# A nanobody against a DUF4160 protein

The surface this nanobody covers has two parts: a short strand carrying an exposed glutamate, and a neighbouring helix that presents hydrophobic side chains, a lysine and, farther along, small and polar residues. It belongs to a DUF4160 domain-containing protein from Pseudomonadota.

Target: MTTKYRFREKYRIQLREKDHPPPHVHLTGGGMDVMLSLETVEVMMGKAPPLIIKEALAWVSAHQMQLLEDWKRCYP

Starting nanobody: EVQLVESGGGLVQAGESLRLSCAASGSLDDLVMMGWYRQPPGKQREGVAAIFDTGNLRYAESVKGRFAISKANAKNTVYLQMNSLRPEDTAVYYCKVNLVLNKYWGQGTQVTVSS

The predicted pose of the binder on its target:
């Protein structure tokens, strides 16, 4: 598990090794675990406050290609 | 609120081309993705092509090299150029728009490719 981004002191966007397809990252912190799709840049599963989702998806959108490449290295 | 209007579908013969259009109206603040999905007869809806706010493009493997997605930013319109059409491309094609917090679908346009 690798933290790719931290924001607002307690939230993290994490890539988990050997996680299930389709390609995704986890938004964690504050007792939540939200799956974000790397293919479509949207919430797959889980709930979080709208402003937290907005910041997380904006960051994922800006780094989408690198995150997809990182996912591929975990699933050669 | 966003409204999507697809156009450009129809009946064509294998090997021919079509161009689909999807005009988006309303507020597109926080746009993430505009794209095309299709639902073949008797099958589940599947992704075809997407263009992201970063300019990145993604295509389904089955359409790479034959289909091209593009966007006219001044018109908030996304296009799907479909070349070398095959009978298996027959489907209802749907426009999709993802904002950060909201997702919108078009009504669909029928594309039928005869052999």
């Amino acid at each position: 598990m690798t933290t790719k981004y931290r924001f607002r002191e307690k939230y993290r966007i994490q890539l988990r090794e050997k996680d299930h397809p389709p390609p995704h990252v986890h938004l964690t912190g504050g007792g939540m675990d939200v799956m974000l799709s790397l293919e479509t840049v949207e919430v797959m599963m889980g709930k979080a406050p709208p402003l937290i989702i907005k910041e997380a998806l904006a960051w994922v959108s800006a780094h989408q290609m690198q995150l997809l490449e990182d996912w591929k290295r975990c699933y050669p | 609120e966003v409204q999507l209007v697809e156009s450009g579908g129809g009946l064509v013969q294998a090997g021919e081309s079509l161009r689909l259009s999807c005009a988006a109206s309303g507020s597109l603040d926080d746009l993430v993705m505009m794209g095309w999905y299709r639902q073949p007869p008797g099958k589940q809806r599947e992704g075809v092509a997407a263009i992201f706010d970063t300019g990145n493009l993604r295509y389904a493997e089955s359409v790479k090299g034959r289909f091209a997605i593009s966007k006219a930013n001044a018109k908030n319109t996304v296009y799907l150029q479909m070349n070398s059409l095959r009978p298996e491309d027959t489907a209802v094609y749907y426009c999709k728009v993802n904002l950060v917090l909201n997702k919108y679908w078009g009504q669909g346009t029928q594309v039928t490719v005869s052999s």

All structures, gains, losses and neutral effects described here are computed rather than measured. Numbering runs sequentially along each chain, without an antibody scheme. Every substitution is in the binder, and each design is built on and compared with the best design so far.

## The strand and the start of the helix

The substitution p.Lys96Asn weakens predicted binding. In CDR3, Lys96 forms a salt bridge with target Glu42. Asparagine is shorter and uncharged, and the variant has no reliable pose, suggesting that the charge pair helps position the binder. Lysine stays.

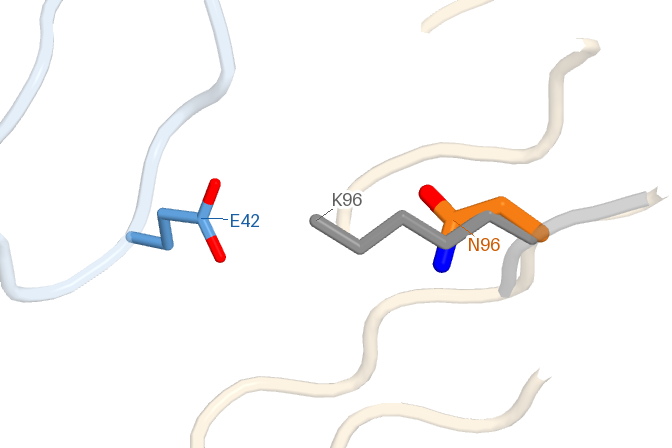
The p.Lys96Asn site on the earlier pose beside target Glu42, with the old side chain gray, the new one orange and target residues blue. In every panel, a dashed line is a polar contact in that particular model; only those that persist from model to model count as bonds in the text.

The pair p.Asp30Phe + p.Leu101Phe seems to enhance affinity greatly in the model. In CDR1, position 30 trades a salt bridge with target Lys54 for packing against target Pro50 and Leu51. In CDR3, Phe101 meets target Pro50 and Ile53, as leucine did. Broad rings plausibly cover this hydrophobic patch better, though neither is tested alone.

The pose also shifts, adding hydrogen bonds from the binder's Leu31 backbone to target Lys54, from Arg58 to the target's Ser61 backbone, and from Asn98 to target Glu42. Both substitutions are carried forward.

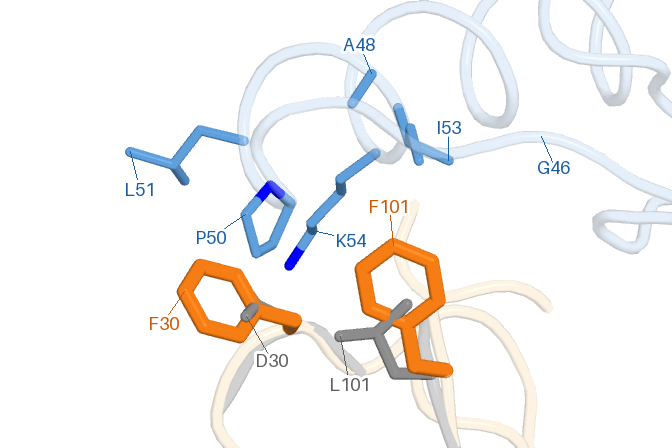
The p.Asp30Phe + p.Leu101Phe sites, with the old binder laid onto the new pose, near target Pro50, Leu51, Ile53 and Lys54.

## Along the helix

Following p.Arg58Lys, predicted binding is essentially unaltered. In CDR2, arginine hydrogen-bonds to target Gln64 and the target's Ser61 backbone. Lysine keeps the first bond while binder Asn56 picks up the second, which may compensate. Arginine is retained.

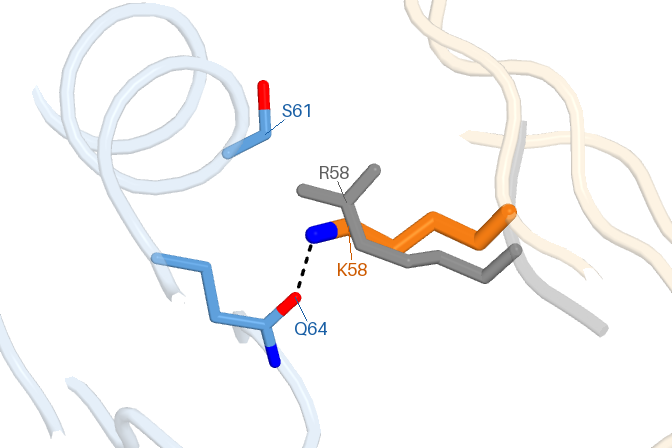
The p.Arg58Lys site with target Ser61 and Gln64.

Predicted affinity for p.Phe30Asp + p.Asn102Asp goes down sharply. No dependable pose emerges. Restoring aspartate removes the ring from target Pro50 and Leu51, while binder Asn102 had no stable contact to lose. Lost packing is the simpler explanation, but extra negative charge on CDR3 may contribute.

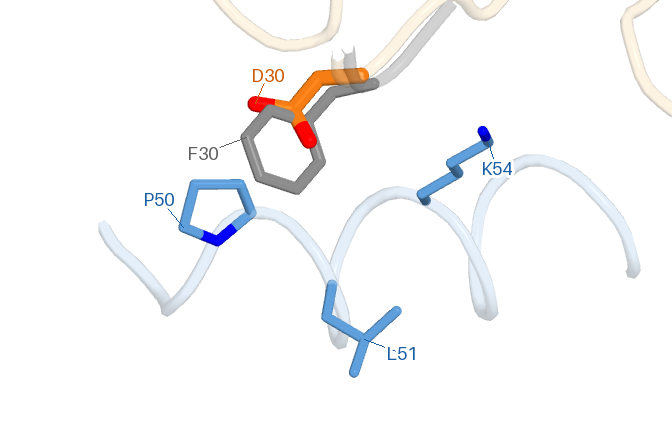
The p.Phe30Asp substitution near target Pro50, Leu51 and Lys54.

In p.Phe30Met + p.Asp53Arg + p.Thr54Lys, modelled recognition of the target is far poorer. The binder gives up its ring at 30, the salt bridge that Asp53 now makes with target Lys54, and Thr54's contact with target Ala58. Two new positive charges near the target's lysine could repel it, but the variant's pose is too uncertain to tell.

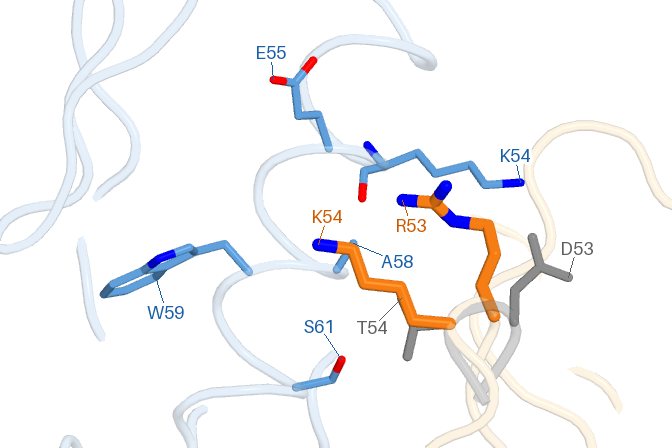
The p.Asp53Arg and p.Thr54Lys substitutions on the earlier pose, near target Lys54, Glu55 and Ala58.

The substitution p.Phe52Val greatly weakens predicted binding. The CDR2 ring lies against target Val41 and Ser61, linking strand and helix. Valine is also hydrophobic, yet gives no convincing pose, so the ring's size and reach probably matter.

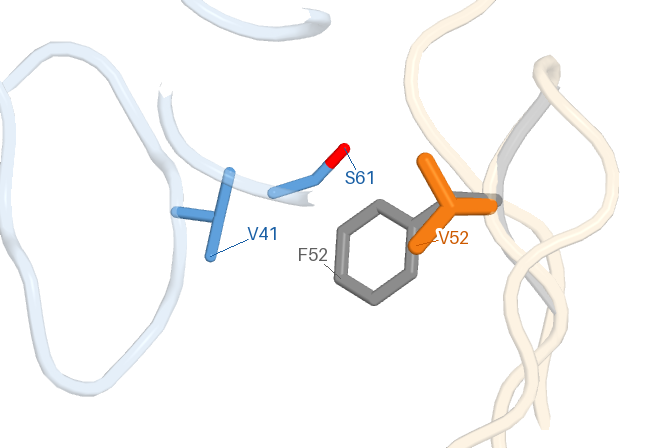
The p.Phe52Val site on the earlier pose, with target Val41 and Ser61.

The combination p.Asp53Lys + p.Arg58Tyr + p.Val100Asn seems to diminish computed affinity severely. It reverses the charge facing target Lys54, replaces the hydrogen-bond donor to target Ser61 and Gln64, and puts a polar amide where valine packed against target Pro50, Ile53 and Lys54. Any of these could explain why the model cannot place the binder reliably.

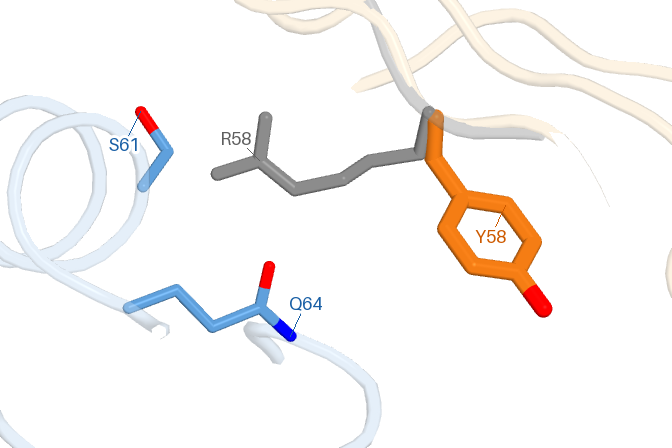
The p.Arg58Tyr substitution on the earlier pose, beside target Ser61 and Gln64.

## The hydrophobic patch and its flanks

Following p.Arg58His + p.Phe101Ile + p.Lys103Arg, predicted binding is greatly reduced. Histidine has less reach toward target Ser61 and Gln64, and isoleucine offers no flat face to target Pro50 and Ile53. Arginine preserves the charge with which binder Lys103 pairs with target Glu42, making it the mildest change chemically. With the pose unresolved, their effects cannot be separated.

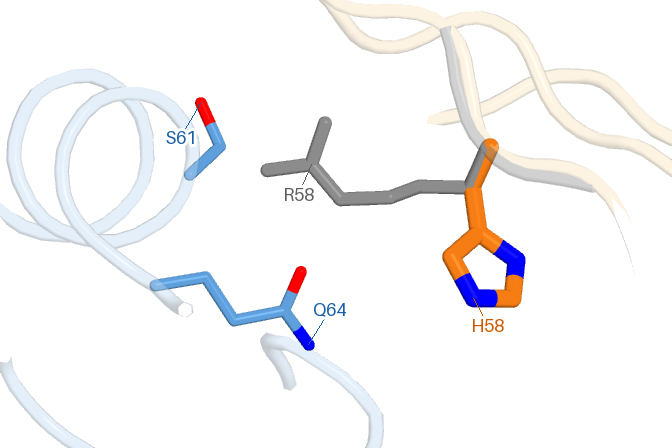
The p.Arg58His substitution on the earlier pose, beside target Ser61 and Gln64.

Predicted affinity for p.Leu31Met + p.Phe101Ile falls steeply. Again there is no trustworthy pose. Binder Leu31 bonds to target Lys54 through its backbone, which methionine could also do. Suspicion therefore falls on Ile101, shared with the previous design, although Met31 might disturb CDR1.

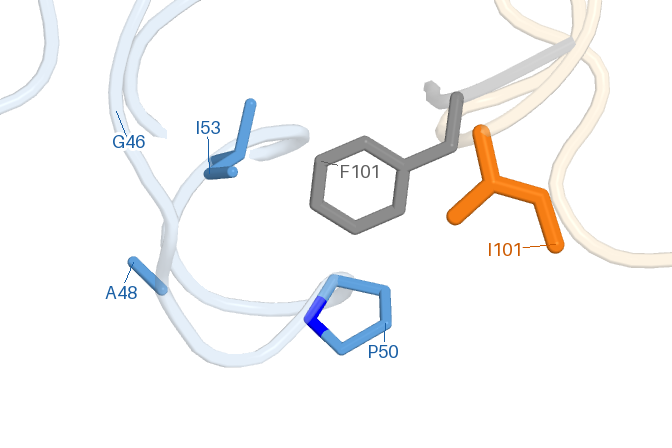
The p.Phe101Ile substitution on the earlier pose, near target Pro50 and Ile53.

## The middle of the helix

In p.Val32Ala + p.Thr54Leu, modelled recognition is much poorer. Binder Val32 rests on target Leu57, and Thr54 on target Ala58. Shrinking the first may leave a gap and enlarging the second may crowd the helix, but no settled pose shows which matters.

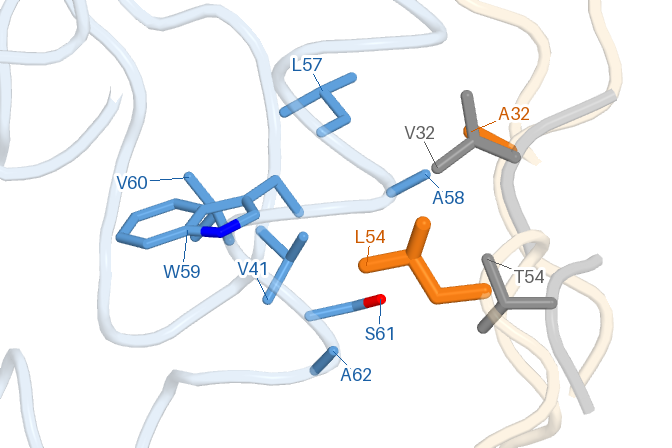
The p.Val32Ala + p.Thr54Leu sites on the earlier pose, near target Leu57 and Ala58.

The substitution p.Thr54Val strengthens predicted binding. Valine keeps threonine's branched shape and its contact with target Ala58, but replaces the hydroxyl with a methyl, probably a better match for alanine. Binder Asn56 also gains a hydrogen bond to the target's Ser61 backbone. This becomes the best design so far.

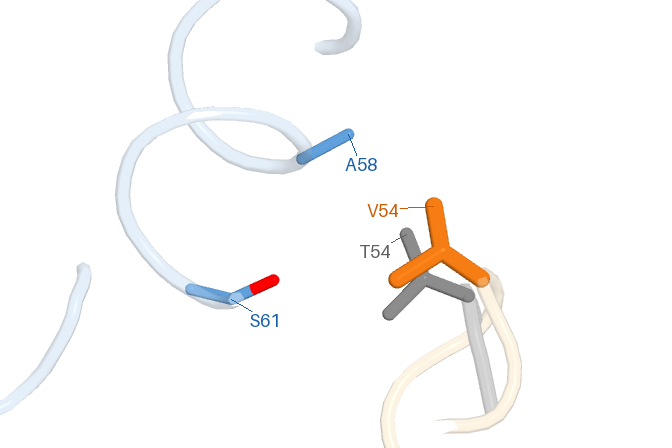
The p.Thr54Val site with target Ala58 and Ser61.

The combination p.Phe52Tyr + p.Asn56Val + p.Lys103Gln seems to leave computed affinity roughly intact. Tyrosine maintains the packing on target Val41 and Ser61. Val56 exchanges the backbone hydrogen bond for contact with target Ala62, and Gln103 still lies against target Glu42 without a salt bridge. Gains may offset losses, and none of these is kept.

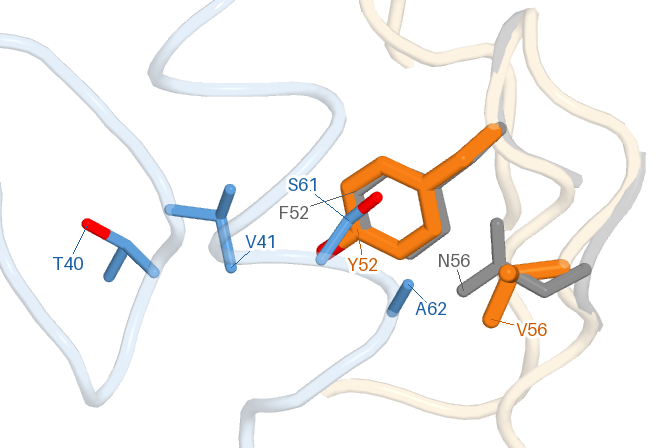
The p.Phe52Tyr and p.Asn56Val substitutions near target Val41, Ser61 and Ala62.

Following p.Leu31Ala + p.Asp53Thr, predicted binding is sharply reduced. Both original residues engage target Lys54, and the variant lacks a credible pose. Alanine still has a backbone to offer, whereas threonine cannot form a salt bridge, so the lost charge is the likelier, though unproven, cause.

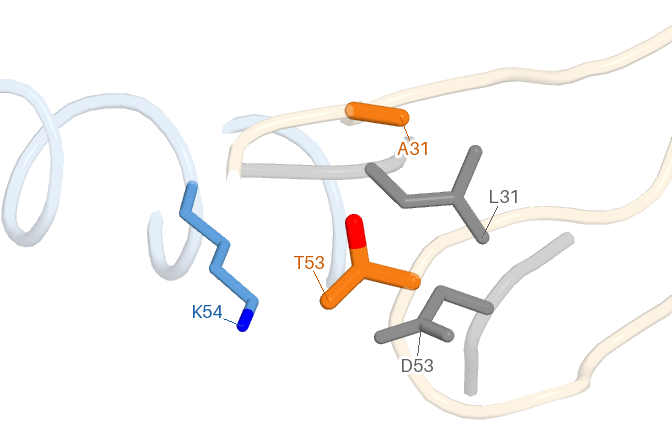
The p.Leu31Ala + p.Asp53Thr sites beside target Lys54.

## The edges of the interface

Predicted affinity for p.Leu31Gly + p.Arg58Lys + p.Phe101Tyr goes down. Gly31 keeps the backbone bond to target Lys54, and binder Asp53 gains packing there, but Lys58 only grazes target Ser61 and Gln64. Tyr101 leaves target Pro50 and Ile53 to meet target Val43 and hydrogen-bond to the target's Ala48 backbone. Its hydroxyl may draw the ring off the patch, though a more flexible CDR1 could also cost something.

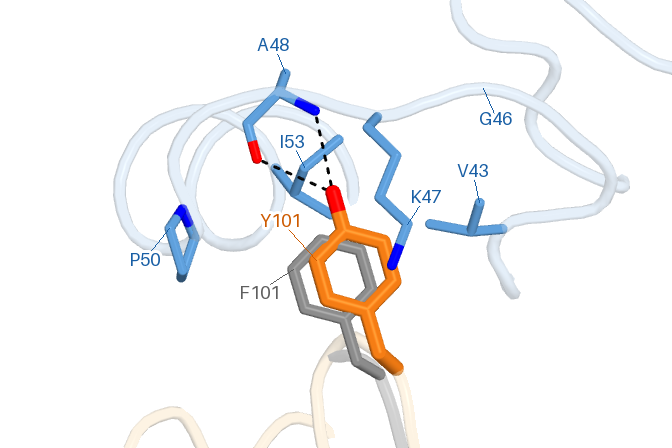
The p.Phe101Tyr substitution among target Val43, Ala48, Pro50 and Ile53.

With p.Arg58Lys alone, now alongside Val54, modelled recognition about equals that of the best design so far. This time lysine keeps the bond to the target's Ser61 backbone and loses the one to target Gln64. Either long, positive donor appears adequate, and arginine stays.

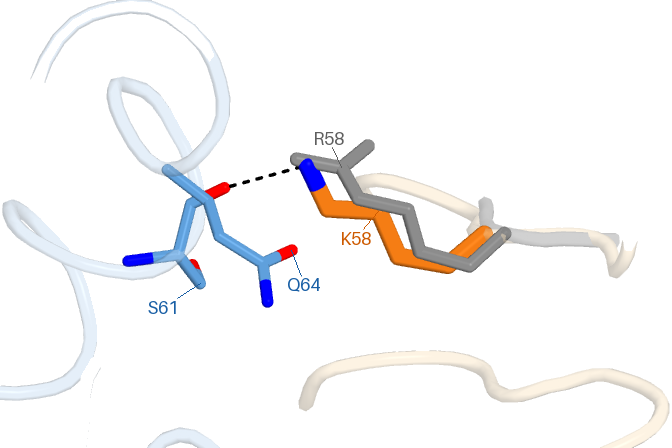
The p.Arg58Lys substitution beside target Ser61 and Gln64.

The combination p.Phe52Tyr + p.Arg58Lys + p.Lys103Arg strengthens predicted binding. Tyr52 packs against target Val41 and Ser61, Lys58 makes both of arginine's hydrogen bonds, and Arg103 keeps the packing and salt bridge with target Glu42. Binder Asn98 adds packing on that glutamate. Such similar contacts do not clearly explain the gain or single out one substitution. All three are kept.

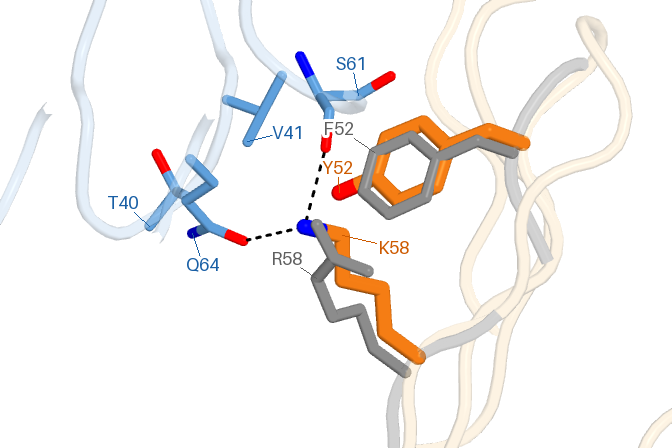
The p.Phe52Tyr and p.Arg58Lys substitutions near target Val41, Ser61 and Gln64.

## What this target wants from a binder

The best design overall carries p.Asp30Phe + p.Phe52Tyr + p.Thr54Val + p.Arg58Lys + p.Leu101Phe + p.Lys103Arg. It is predicted to bind far better than the start, with moderate confidence in the modelled interface.

Final nanobody: EVQLVESGGGLVQAGESLRLSCAASGSLDFLVMMGWYRQPPGKQREGVAAIYDVGNLKYAESVKGRFAISKANAKNTVYLQMNSLRPEDTAVYYCKVNLVFNRYWGQGTQVTVSS

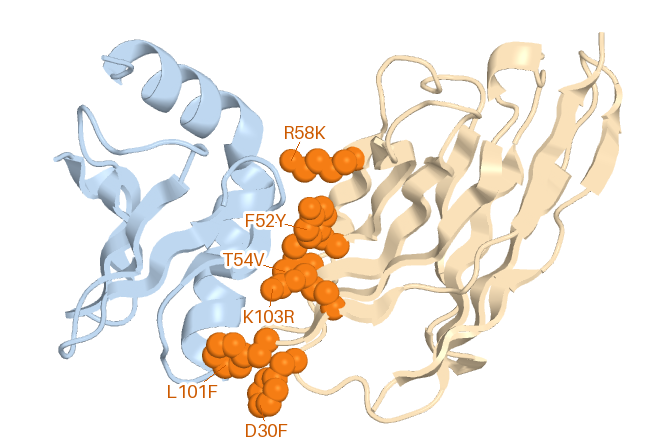
The whole final complex, with the target pale blue, the binder pale orange and side chains that differ from the start as orange spheres.

The predictions favor hydrophobic cover for target Pro50, Leu51 and Ile53, supplied by binder Phe30, Phe101 and Val100. Along the helix, they favor an aromatic ring at binder position 52 and compact valines at 32 and 54, facing target Leu57 and Ala58.

Around this core, they favor complementary charges: binder Asp53 for target Lys54, and binder Lys96 for target Glu42, supported by Asn98 and a seemingly less essential positive residue at 103. Lysine or arginine at binder position 58 suits target Ser61 and Gln64.

The clearest changes to avoid are asparagine at 96 and valine at 52, each predicted to be harmful alone. Replacing Phe30, Phe101 or Asp53, or putting a longer side chain at 54, also looks unfavorable, although that evidence comes only from combined substitutions.